The target was a DUF1488 domain-containing protein from Pandoraea. Its site was a patch of strands and adjoining loops that mixed nonpolar and charged side chains, and the binder was an antibody Fv.

Target sequence: MQIEFPDHRPVFNYEDLTIEFAVVVNGRPIDCAVSAEALEDHFGAHSARADDLLHAFEHGRTDIEALTKQYLSMGLSGPVLLRSGHFRWVREAKRQEARR

Starting Fv: VH: QVQLVQSGAEVKKPGSSVKVSCKASGGSFSDHAISWVRQAPGQGLEYLGWISPEFSFAKYNEKFKGRVTITADKSTSTAYMELSSLRSEDTAVYYCARGPSGSISGSGGLVYWGQGTMVTVSS VL: DVVMTQSPLSLPVTLGQPASISCRSSQSVINFLGINALYWFQQRPGQSPRRLIYKVRISSSGVPDRFSGSGSGTDFTLKISRVEAEDVGVYYCMQGSGDLATFGQGTKLEIK

In silico complex, binder last:
């Protein structure tokens, strides 16, 4: 499975309160989104305003893409939505790993 | 402000092709899918398909597969719909439309609409 | 394909009276966000379609309060609490839950 993250601008969807971004899996583009809640909770968004959410997305882009890649590597072939709970599990796993 | 401006009305003979343009302004063109919808006189709305300009990736209603081609030119911020082997039943107003989001899929939202392009197919 | 079925197809209404339009989908219209991707459009004579409602019940910007959407599962309704002369036109439901959108047949609203 070949997973690539194109270098292009994320888009704020004000109707769904998500930041939309793209991933390419085996040459096919797939819809991906991260919730405003997740960006506020984990990536420093001060509000659900577009500029705050986009700034938080760019700050957290590496982590967001890594989690997306993890999700797709589990055999999921469809669009991906990342919510606050997904990032809590990642942080808990990193804390437990660091205690080793 | 997003605007979608379409090319002018066309009169075509059966068996020919038509190519309708949809020029977008007021935002980034390549980040948003453009959908095409048609309406025959006195009839309802019929979804044709969409294109993601960033990925040059298009999806078509199976009813029109093989006759419809949807393309985009990022340098002019213009999407195109071409319909070949025209029949009198293809007489319709053709609309382009766009949702509030649209990096990949064009099937939802459809909050922005072009003014429509009348295509008349007659012998 | 997801089939969208509207009723009635013709709806004559007395000015100031309520109107109700039904839309039924052949299957769930929940998209990948877990949202019911169900929309209502108005098309006035000679104009492009205008979106009224998204997510079953949320009004688009500039849509009067007399328009409301409701429903769940596969059964959805557009209501106009008090029909005005400017409401004449054709109303369409649409689903956008998958790769391709589909429209209902349309409901023509007329003042009798």
């Amino acid at each position: 499975m070949q997973i690539e993250f194109p270098d292009h601008r994320p888009v704020f969807n004000y109707e769904d309160l998500t930041i939309e971004f793209a991933v390419v899996v085996n040459g096919r583009p797939i819809d991906c989104a991260v919730s405003a809640e997740a960006l506020e909770d984990h990536f420093g968004a001060h509000s659900a305003r577009a500029d705050d959410l986009l700034h938080a997305f760019e700050h957290g882009r590496t982590d967001i893409e890594a989690l997306t890649k993890q999700y797709l590597s589990m055999g999921l072939s469809g669009p991906v939505l990342l919510r606050s709970g997904h990032f809590r599990w990642v942080r808990e796993a990193k804390r437990q790993e660091a205690r080793r | 402000q997003v605007q979608l401006v379409q090319s002018g009305a066309e009169v075509k003979k059966p068996g020919s092709s038509v190519k309708v343009s949809c020029k977008a302004s007021g935002g980034s063109f390549s980040d948003h899918a453009i959908s095409w919808v048609r309406q025959a006189p006195g009839q309802g709305l019929e979804y044709l398909g969409w294109i993601s300009p960033e990925f040059s990736f298009a999806k078509y209603n199976e009813k029109f597969k093989g006759r419809v081609t949807i393309t985009a030119d990022k340098s002019t911020s213009t999407a195109y719909m071409e319909l070949s082997s025209l029949r009198s039943e293809d007489t319709a107003v053709y609309y382009c439309a766009r949702g509030p989001s649209g990096s990949i899929s064009g099937s939802g939202g459809l909050v922005y609409w072009g003014q429509g392009t009348m295509v008349t197919v007659s012998s | 394909d997801v089939v969208m079925t509207q009723s009635p197809l013709s709806l004559p209404v007395t000015l100031g009276q309520p109107a109700s339009i039904s839309c039924r989908s052949s299957q769930s219209v929940i998209n990948f966000l877990g949202i019911n991707a169900l929309y209502w459009f108005q098309q006035r004579p000679g104009q492009s379609p205008r979106r009224l409602i998204y997510k079953v019940r949320i009004s688009s910007s500039g849509v009067p309060d007399r328009f409301s959407g409701s429903g769940s599962g596969t059964d959805f309704t557009l209501k106009i609490s008090r029909v005005e002369a400017e409401d004449v036109g054709v109303y369409y439901c649409m689903q956008g839950s998958g790769d391709l959108a589909t429209f209902g047949q349309g409901t023509k609203l007329e003042i009798k």

Binder residues carry the prefix HC (heavy chain) or LC (light chain), and all others belong to the target. Numbering is sequential along each chain. All structures and binding effects described here were predicted by computation, and none was measured. Each trial was built on the incumbent, the best design up to that point, and compared with it.

Trial 1 made HC Ser101→Pro in CDR-H3, where the serine touched Asn13 and hydrogen-bonded to Glu20. Predicted binding was essentially unchanged, and the starting design remained the incumbent. Proline rested against Tyr14 instead, suggesting that the hydrogen bond was dispensable or that the new packing offset its loss.

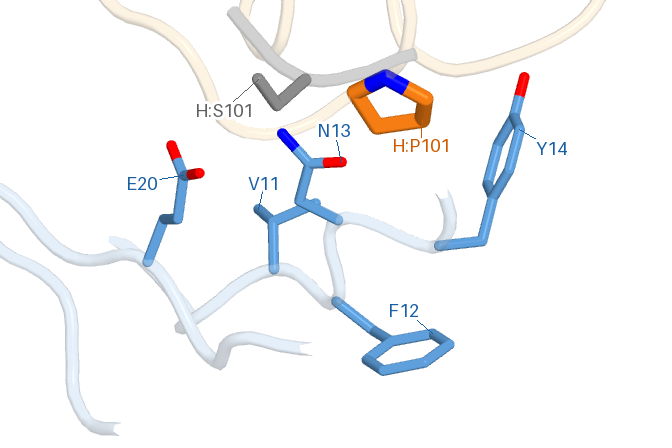
HC Ser101→Pro near Asn13, Tyr14 and Glu20, with the old side chain gray, the new one orange and target residues blue. Each close-up shows one of several predicted models, with close polar atoms joined by dashes; the text goes by what most predictions agree on, which may be fewer bonds.

Trial 2, HC Ile104→Asp, replaced a CDR-H3 residue lying against the target's Ala22, Pro29, Ile30 and Asp31. The variant was a far poorer predicted binder and was dropped. It could not be placed reliably on the target, but a carboxylate probably suited neither the nonpolar patch nor the target's nearby aspartate.

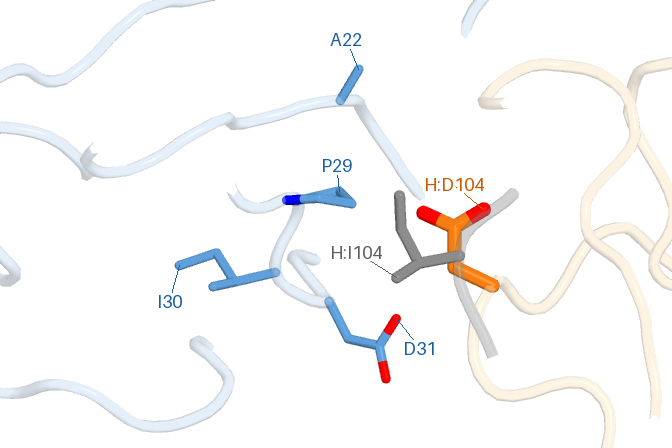
HC Ile104→Asp beside target Ala22, Pro29, Ile30 and Asp31.

Trial 3 combined HC Phe55→Asn/LC Phe32→Met. The first ring, in CDR-H2, covered Pro6, Ala22, Val24 and Pro29; the second, in CDR-L1, met target Asp31, Pro79 and Val80. The pair was predicted to destabilize the complex and was discarded. Its binding geometry was uncertain, and lost aromatic packing at either position could have been responsible.

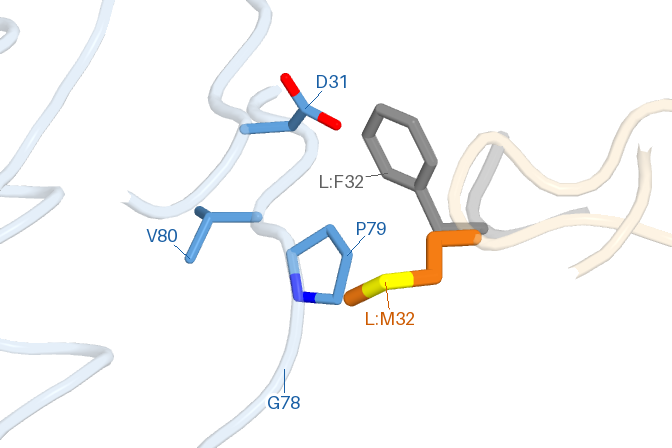
LC Phe32→Met, overlaid on the earlier design's pose, near target Asp31, Pro79 and Val80.

In trial 4, LC Lys55→His changed a CDR-L2 lysine that formed a salt bridge with Asp16 and a hydrogen bond to the Glu15 backbone. Predicted binding held level, so the incumbent stayed. Histidine touched Glu15 and hydrogen-bonded to Asp16, while HC Phe57 reached Arg28. These contacts may have compensated for the salt bridge.

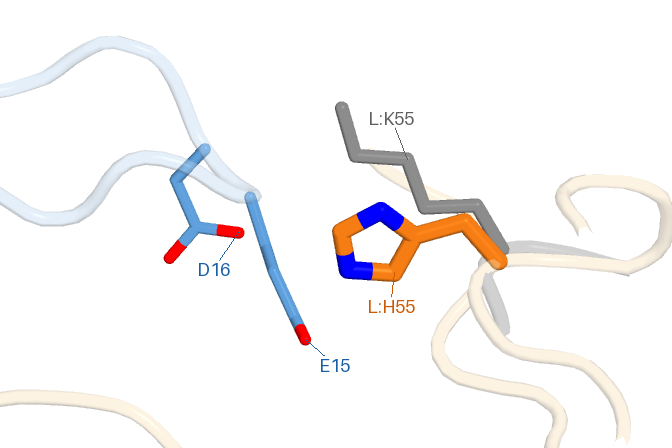
LC Lys55→His beside Glu15 and Asp16.

Trial 5, HC Ser101→Lys/LC Phe32→Ala, altered the serine at Asn13 and Glu20 together with the ring on target Asp31, Pro79 and Val80. It was predicted to diminish binding and was not kept. No dependable model of the complex emerged. Alanine plausibly gave up packing and lysine may have crowded CDR-H3, but their effects were not separated.

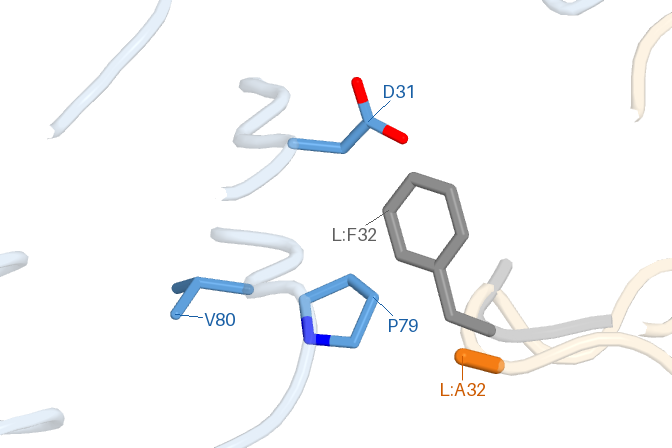
LC Phe32→Ala, superimposed on the earlier design's pose, with target Asp31, Pro79 and Val80.

Trial 6 made HC Glu54→Asp/HC Ser101→Asp. The CDR-H2 glutamate had leaned on His8, and the serine had contacted Asn13 and Glu20. This was a poorer predicted binder, and the incumbent stood. The new contacts could not be assigned with confidence. Repulsion between HC Asp101 and Glu20 was one possible cause, and the shorter reach of HC Asp54 another.

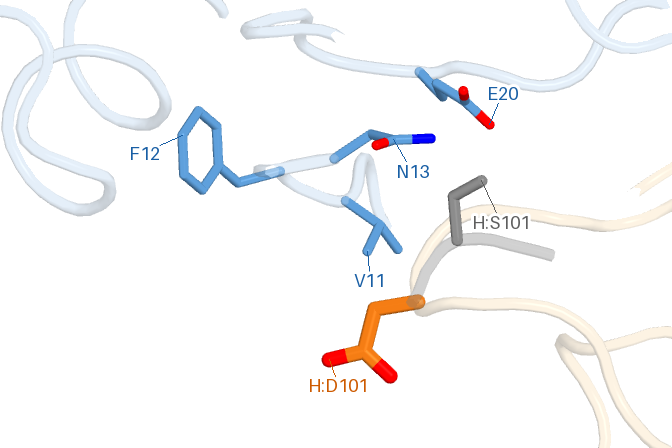
HC Ser101→Asp with Val11, Phe12, Asn13 and Glu20.

Trial 7, HC Glu54→Arg, changed only the glutamate resting on His8. The substitution was predicted to stabilize the complex, and the variant became the incumbent. Arginine kept that packing and added hydrogen bonds to His8 and the Arg9 backbone. Its reach and hydrogen-bond donors may have helped, as may the removal of an acid from this part of the binder.

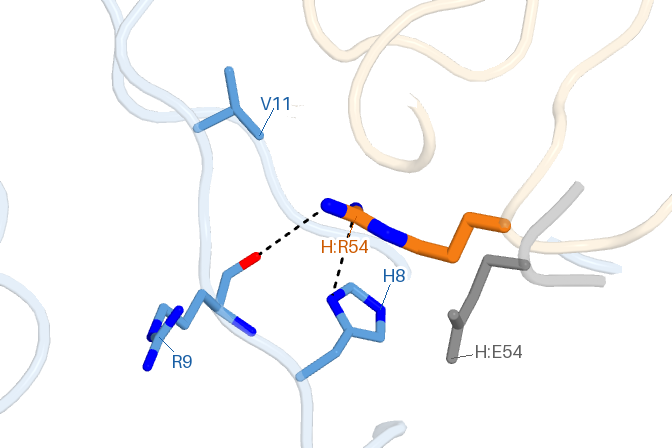
HC Glu54→Arg near His8, Arg9 and Val11.

Trial 8 introduced HC Ser103→His in CDR-H3, where the serine's backbone hydrogen-bonded to Glu20. The change was predicted to be about neutral and was not retained. Histidine lay against Val11 and Glu20, but HC Ile104 lost a backbone hydrogen bond to target Asp31, so gain and loss may have cancelled.

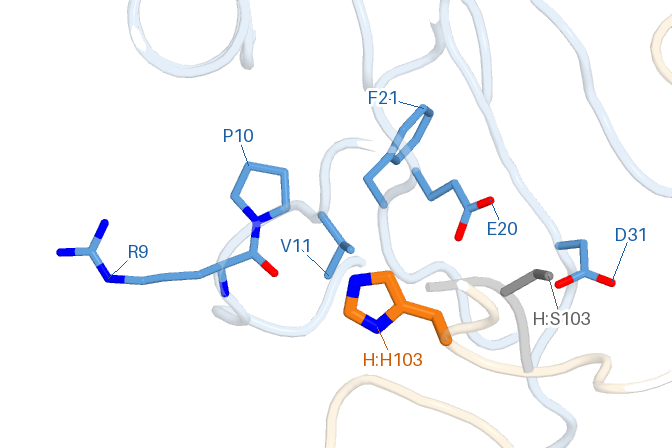
HC Ser103→His with target Val11, Glu20 and Asp31.

In trial 9, HC Arg54→Lys replaced the arginine bonded to His8 and the Arg9 backbone. The variant was a comparable predicted binder, and arginine stayed. Lysine touched His8 without those hydrogen bonds, which suggested that a long, positive side chain was sufficient in this background.

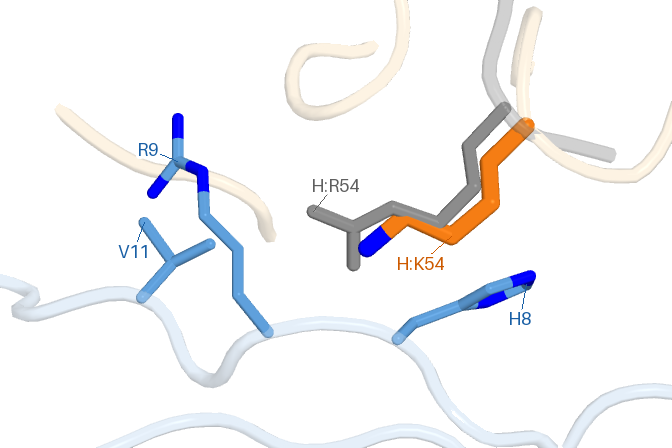
HC Arg54→Lys near His8, Arg9 and Val11.

Trial 10 made HC Ile104→Trp. In the incumbent, isoleucine contacted target Pro29, Ile30 and Asp31, with a backbone hydrogen bond to the last. Tryptophan was predicted to diminish binding and was rejected. It engaged only target Asp31. HC Ser101 and HC Gly102 lost their bonds to Glu20, although HC Ser101 gained one to the Phe12 backbone and HC Ser105 one to target Asp31. The bulky ring apparently rearranged the loop.

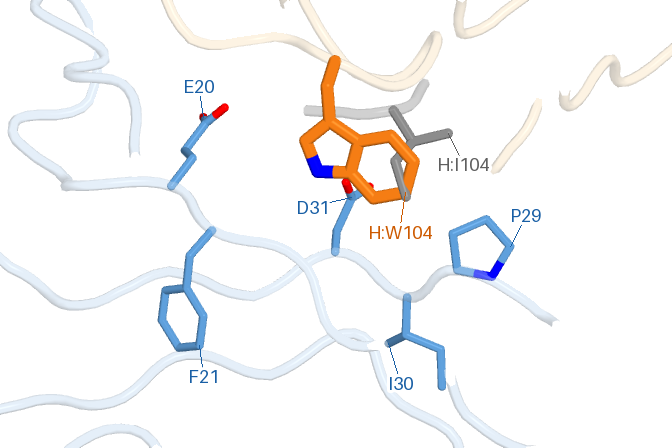
HC Ile104→Trp with target Glu20, Pro29, Ile30 and Asp31.

Trial 11, LC Phe32→Trp, enlarged a ring that by then sat on Ala33, Pro79 and Val80. The result was a better predicted binder and took over as incumbent. Tryptophan held those contacts and extended to target Asp31 and Cys32, while HC Phe55 left Pro6. The broader indole probably covered this patch more completely.

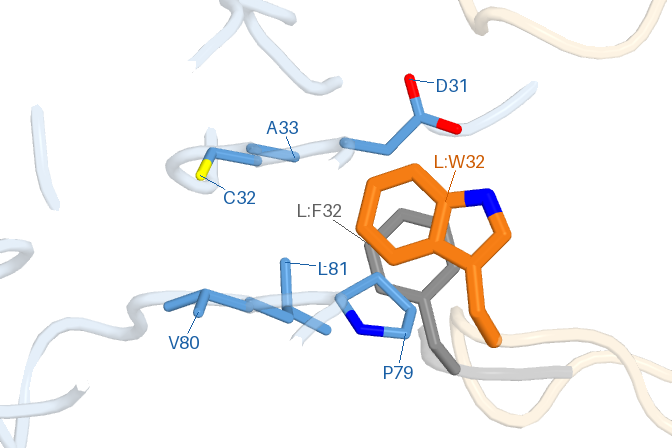
LC Phe32→Trp against target Asp31, Cys32, Ala33, Pro79 and Val80.

In trial 12, HC Phe55→Thr removed the ring lying over Ala22 and Pro29. This was predicted to destabilize the complex, so phenylalanine stayed. Threonine reached only Pro29, and HC Ile104 came away from Pro29 and Ile30, though HC Ser101 picked up Asn13. The small, polar side chain likely left this nonpolar surface poorly covered.

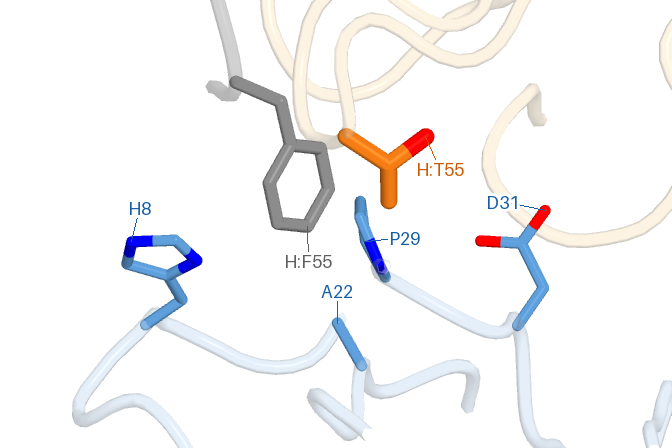
HC Phe55→Thr near His8, Ala22 and Pro29.

Trial 13 made HC Asp31→Gln in CDR-H1, where aspartate formed a salt bridge with Arg9 and touched Val11. Predicted binding hardly moved, and the incumbent was retained. Glutamine kept the Val11 contact and hydrogen-bonded to the Arg9 backbone, apparently a fair exchange for the charge pair.

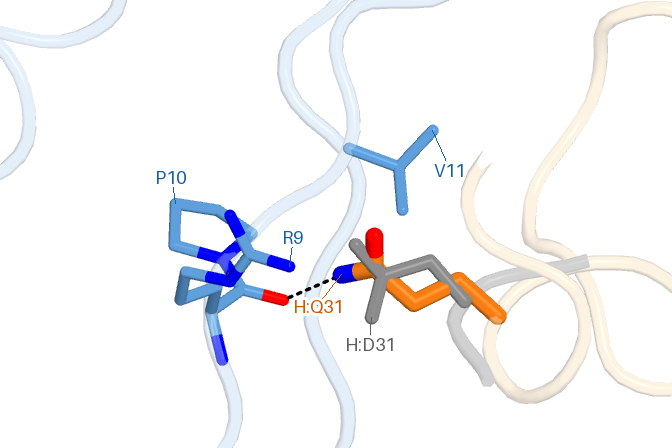
HC Asp31→Gln with Arg9, Pro10 and Val11.

Trial 14 combined LC Trp32→Asp/LC Ile35→Asn in CDR-L1. Tryptophan had spanned target Asp31 to Ala33, Pro79 and Val80, and isoleucine had touched Asp16. The pair was predicted to diminish binding sharply and was dropped. The new aspartate made only a backbone-to-backbone hydrogen bond with Val80, asparagine bonded to Asp16, and LC Leu33 lost contact with Asp16 and Leu81. Polar bonds seemingly could not replace the packing, although neither substitution was tested alone.

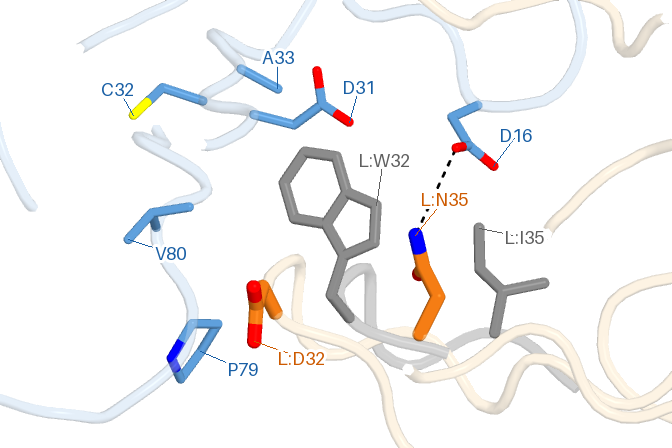
LC Trp32→Asp/LC Ile35→Asn near Asp16, Ala33, Pro79 and Val80.

Trial 15 made HC Pro100→Leu/HC Gly102→Met in CDR-H3. Proline had rested on Tyr14 and Glu15, and the glycine backbone had bonded to Glu20. Together they were predicted to boost binding, and both entered the incumbent. Leucine kept proline's partners, while methionine preserved the backbone bond and packed against Val11, Glu20 and Phe21. HC Ser103 switched its hydrogen bond from Glu20 to target Asp31, and the HC Ser107 backbone bonded to Asp16. Meanwhile, HC Ile104 left Pro29 and Ile30, and HC Lys59 approached the like-charged Arg28. Added burial may have outweighed these costs, but neither substitution could be credited separately.

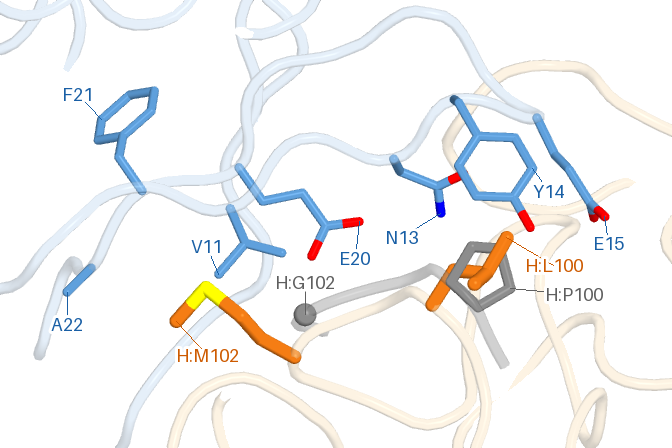
HC Pro100→Leu/HC Gly102→Met with Val11, Tyr14, Glu15, Glu20 and Phe21.

Trial 16, LC Trp32→Met/LC Lys55→Tyr, replaced the indole, whose patch now included Leu81, and the lysine bonded to the Glu15 backbone. The variant was a much poorer predicted binder and was set aside. Methionine touched only Pro79, and tyrosine hydrogen-bonded to Asp16. Reduced coverage at LC position 32 was a likely cause, though tyrosine may have contributed.

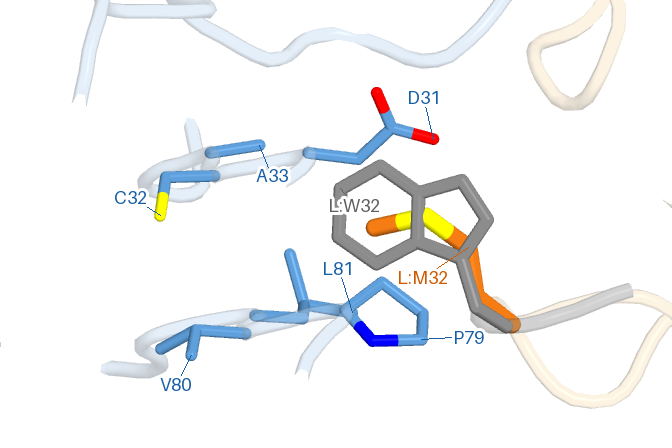
LC Trp32→Met beside target Asp31 to Ala33 and Pro79 to Leu81.

In trial 17, HC Ser101→Tyr exchanged the serine bonded to Glu20 for an aromatic residue. It was predicted to destabilize the complex greatly, and serine stayed. Tyrosine lay on Asn13, and HC Ser107 lost its hydrogen bonds to Asp16, although HC Ile104 regained Pro29 and LC Lys55 touched Asp16. Because proline had earlier shed the Glu20 bond without penalty, distortion of the loop by a bulky ring seemed the likelier explanation.

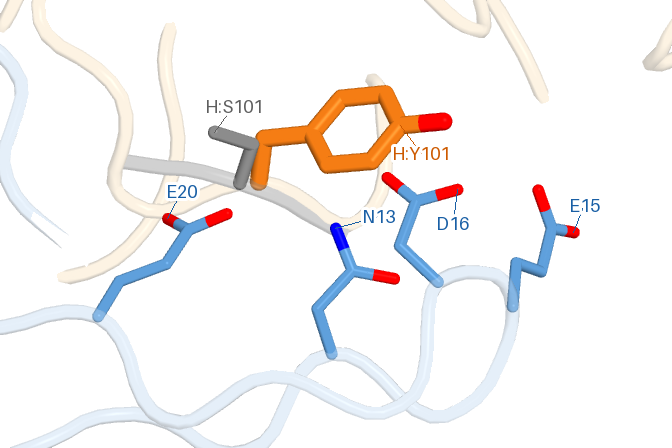
HC Ser101→Tyr with Asn13, Glu15, Asp16 and Glu20.

Trial 18 made HC Asp31→Gln/HC Arg54→Glu. Aspartate had paired with Arg9 and touched Val11, while arginine had met His8 and the Arg9 backbone. Predicted binding was about the same, leaving the incumbent in place. Glutamine touched Val11 and bonded to the backbones of Arg9 and Pro10, glutamate packed against and bonded to His8, and HC Phe55 also reached His8. Arginine's earlier advantage over glutamate therefore appeared to depend on the surrounding residues.

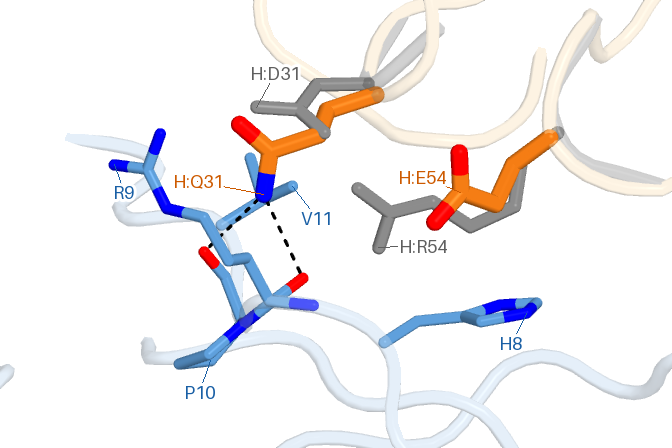
HC Asp31→Gln/HC Arg54→Glu near His8, Arg9, Pro10 and Val11.

The best design overall came from trial 15 and carried HC Glu54→Arg/HC Pro100→Leu/HC Gly102→Met/LC Phe32→Trp. It was a far better predicted binder than the start, and its interface was modelled with confidence.

Final Fv: VH: QVQLVQSGAEVKKPGSSVKVSCKASGGSFSDHAISWVRQAPGQGLEYLGWISPRFSFAKYNEKFKGRVTITADKSTSTAYMELSSLRSEDTAVYYCARGLSMSISGSGGLVYWGQGTMVTVSS VL: DVVMTQSPLSLPVTLGQPASISCRSSQSVINWLGINALYWFQQRPGQSPRRLIYKVRISSSGVPDRFSGSGSGTDFTLKISRVEAEDVGVYYCMQGSGDLATFGQGTKLEIK

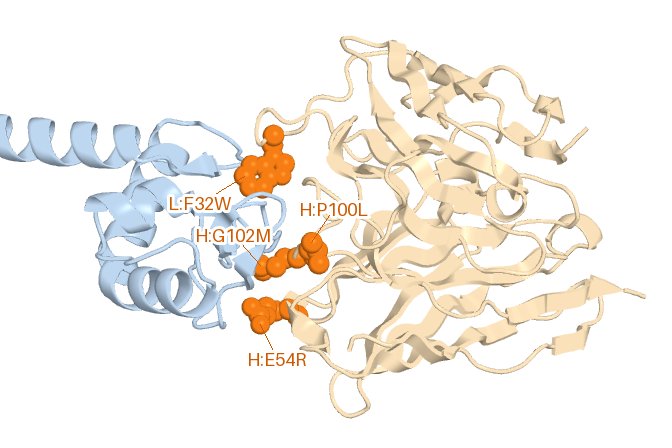
The whole final complex, with the target pale blue, the binder pale orange and side chains that differ from the start shown as orange spheres.

Against this target, the predictions favored broad nonpolar coverage: tryptophan at LC 32 across target Asp31 to Ala33 and Pro79 to Leu81, and phenylalanine at HC 55 over Ala22, Val24 and Pro29. In CDR-H3 they favored HC Leu100 and HC Met102 as a pair, with a compact residue between them. Isoleucine was preferred to aspartate or tryptophan at HC 104, although its packing was absent from the final model.

The polar contacts appeared more adaptable. HC 54 accepted arginine or lysine, and glutamate in a later background containing HC Gln31. HC 31 accepted aspartate or glutamine, and LC 55 lysine or histidine. CDR-H3 serines bonded to target Asp16, Glu20 and Asp31, while LC Leu33 on Leu81 and the salt bridge from LC Arg51 to Glu15 were modelled but never varied. The predictions argued against a bulky ring at HC 101 or HC 104, an acid at HC 104, and variants that traded the aromatic side chains at HC 55 or LC 32 for smaller or polar ones.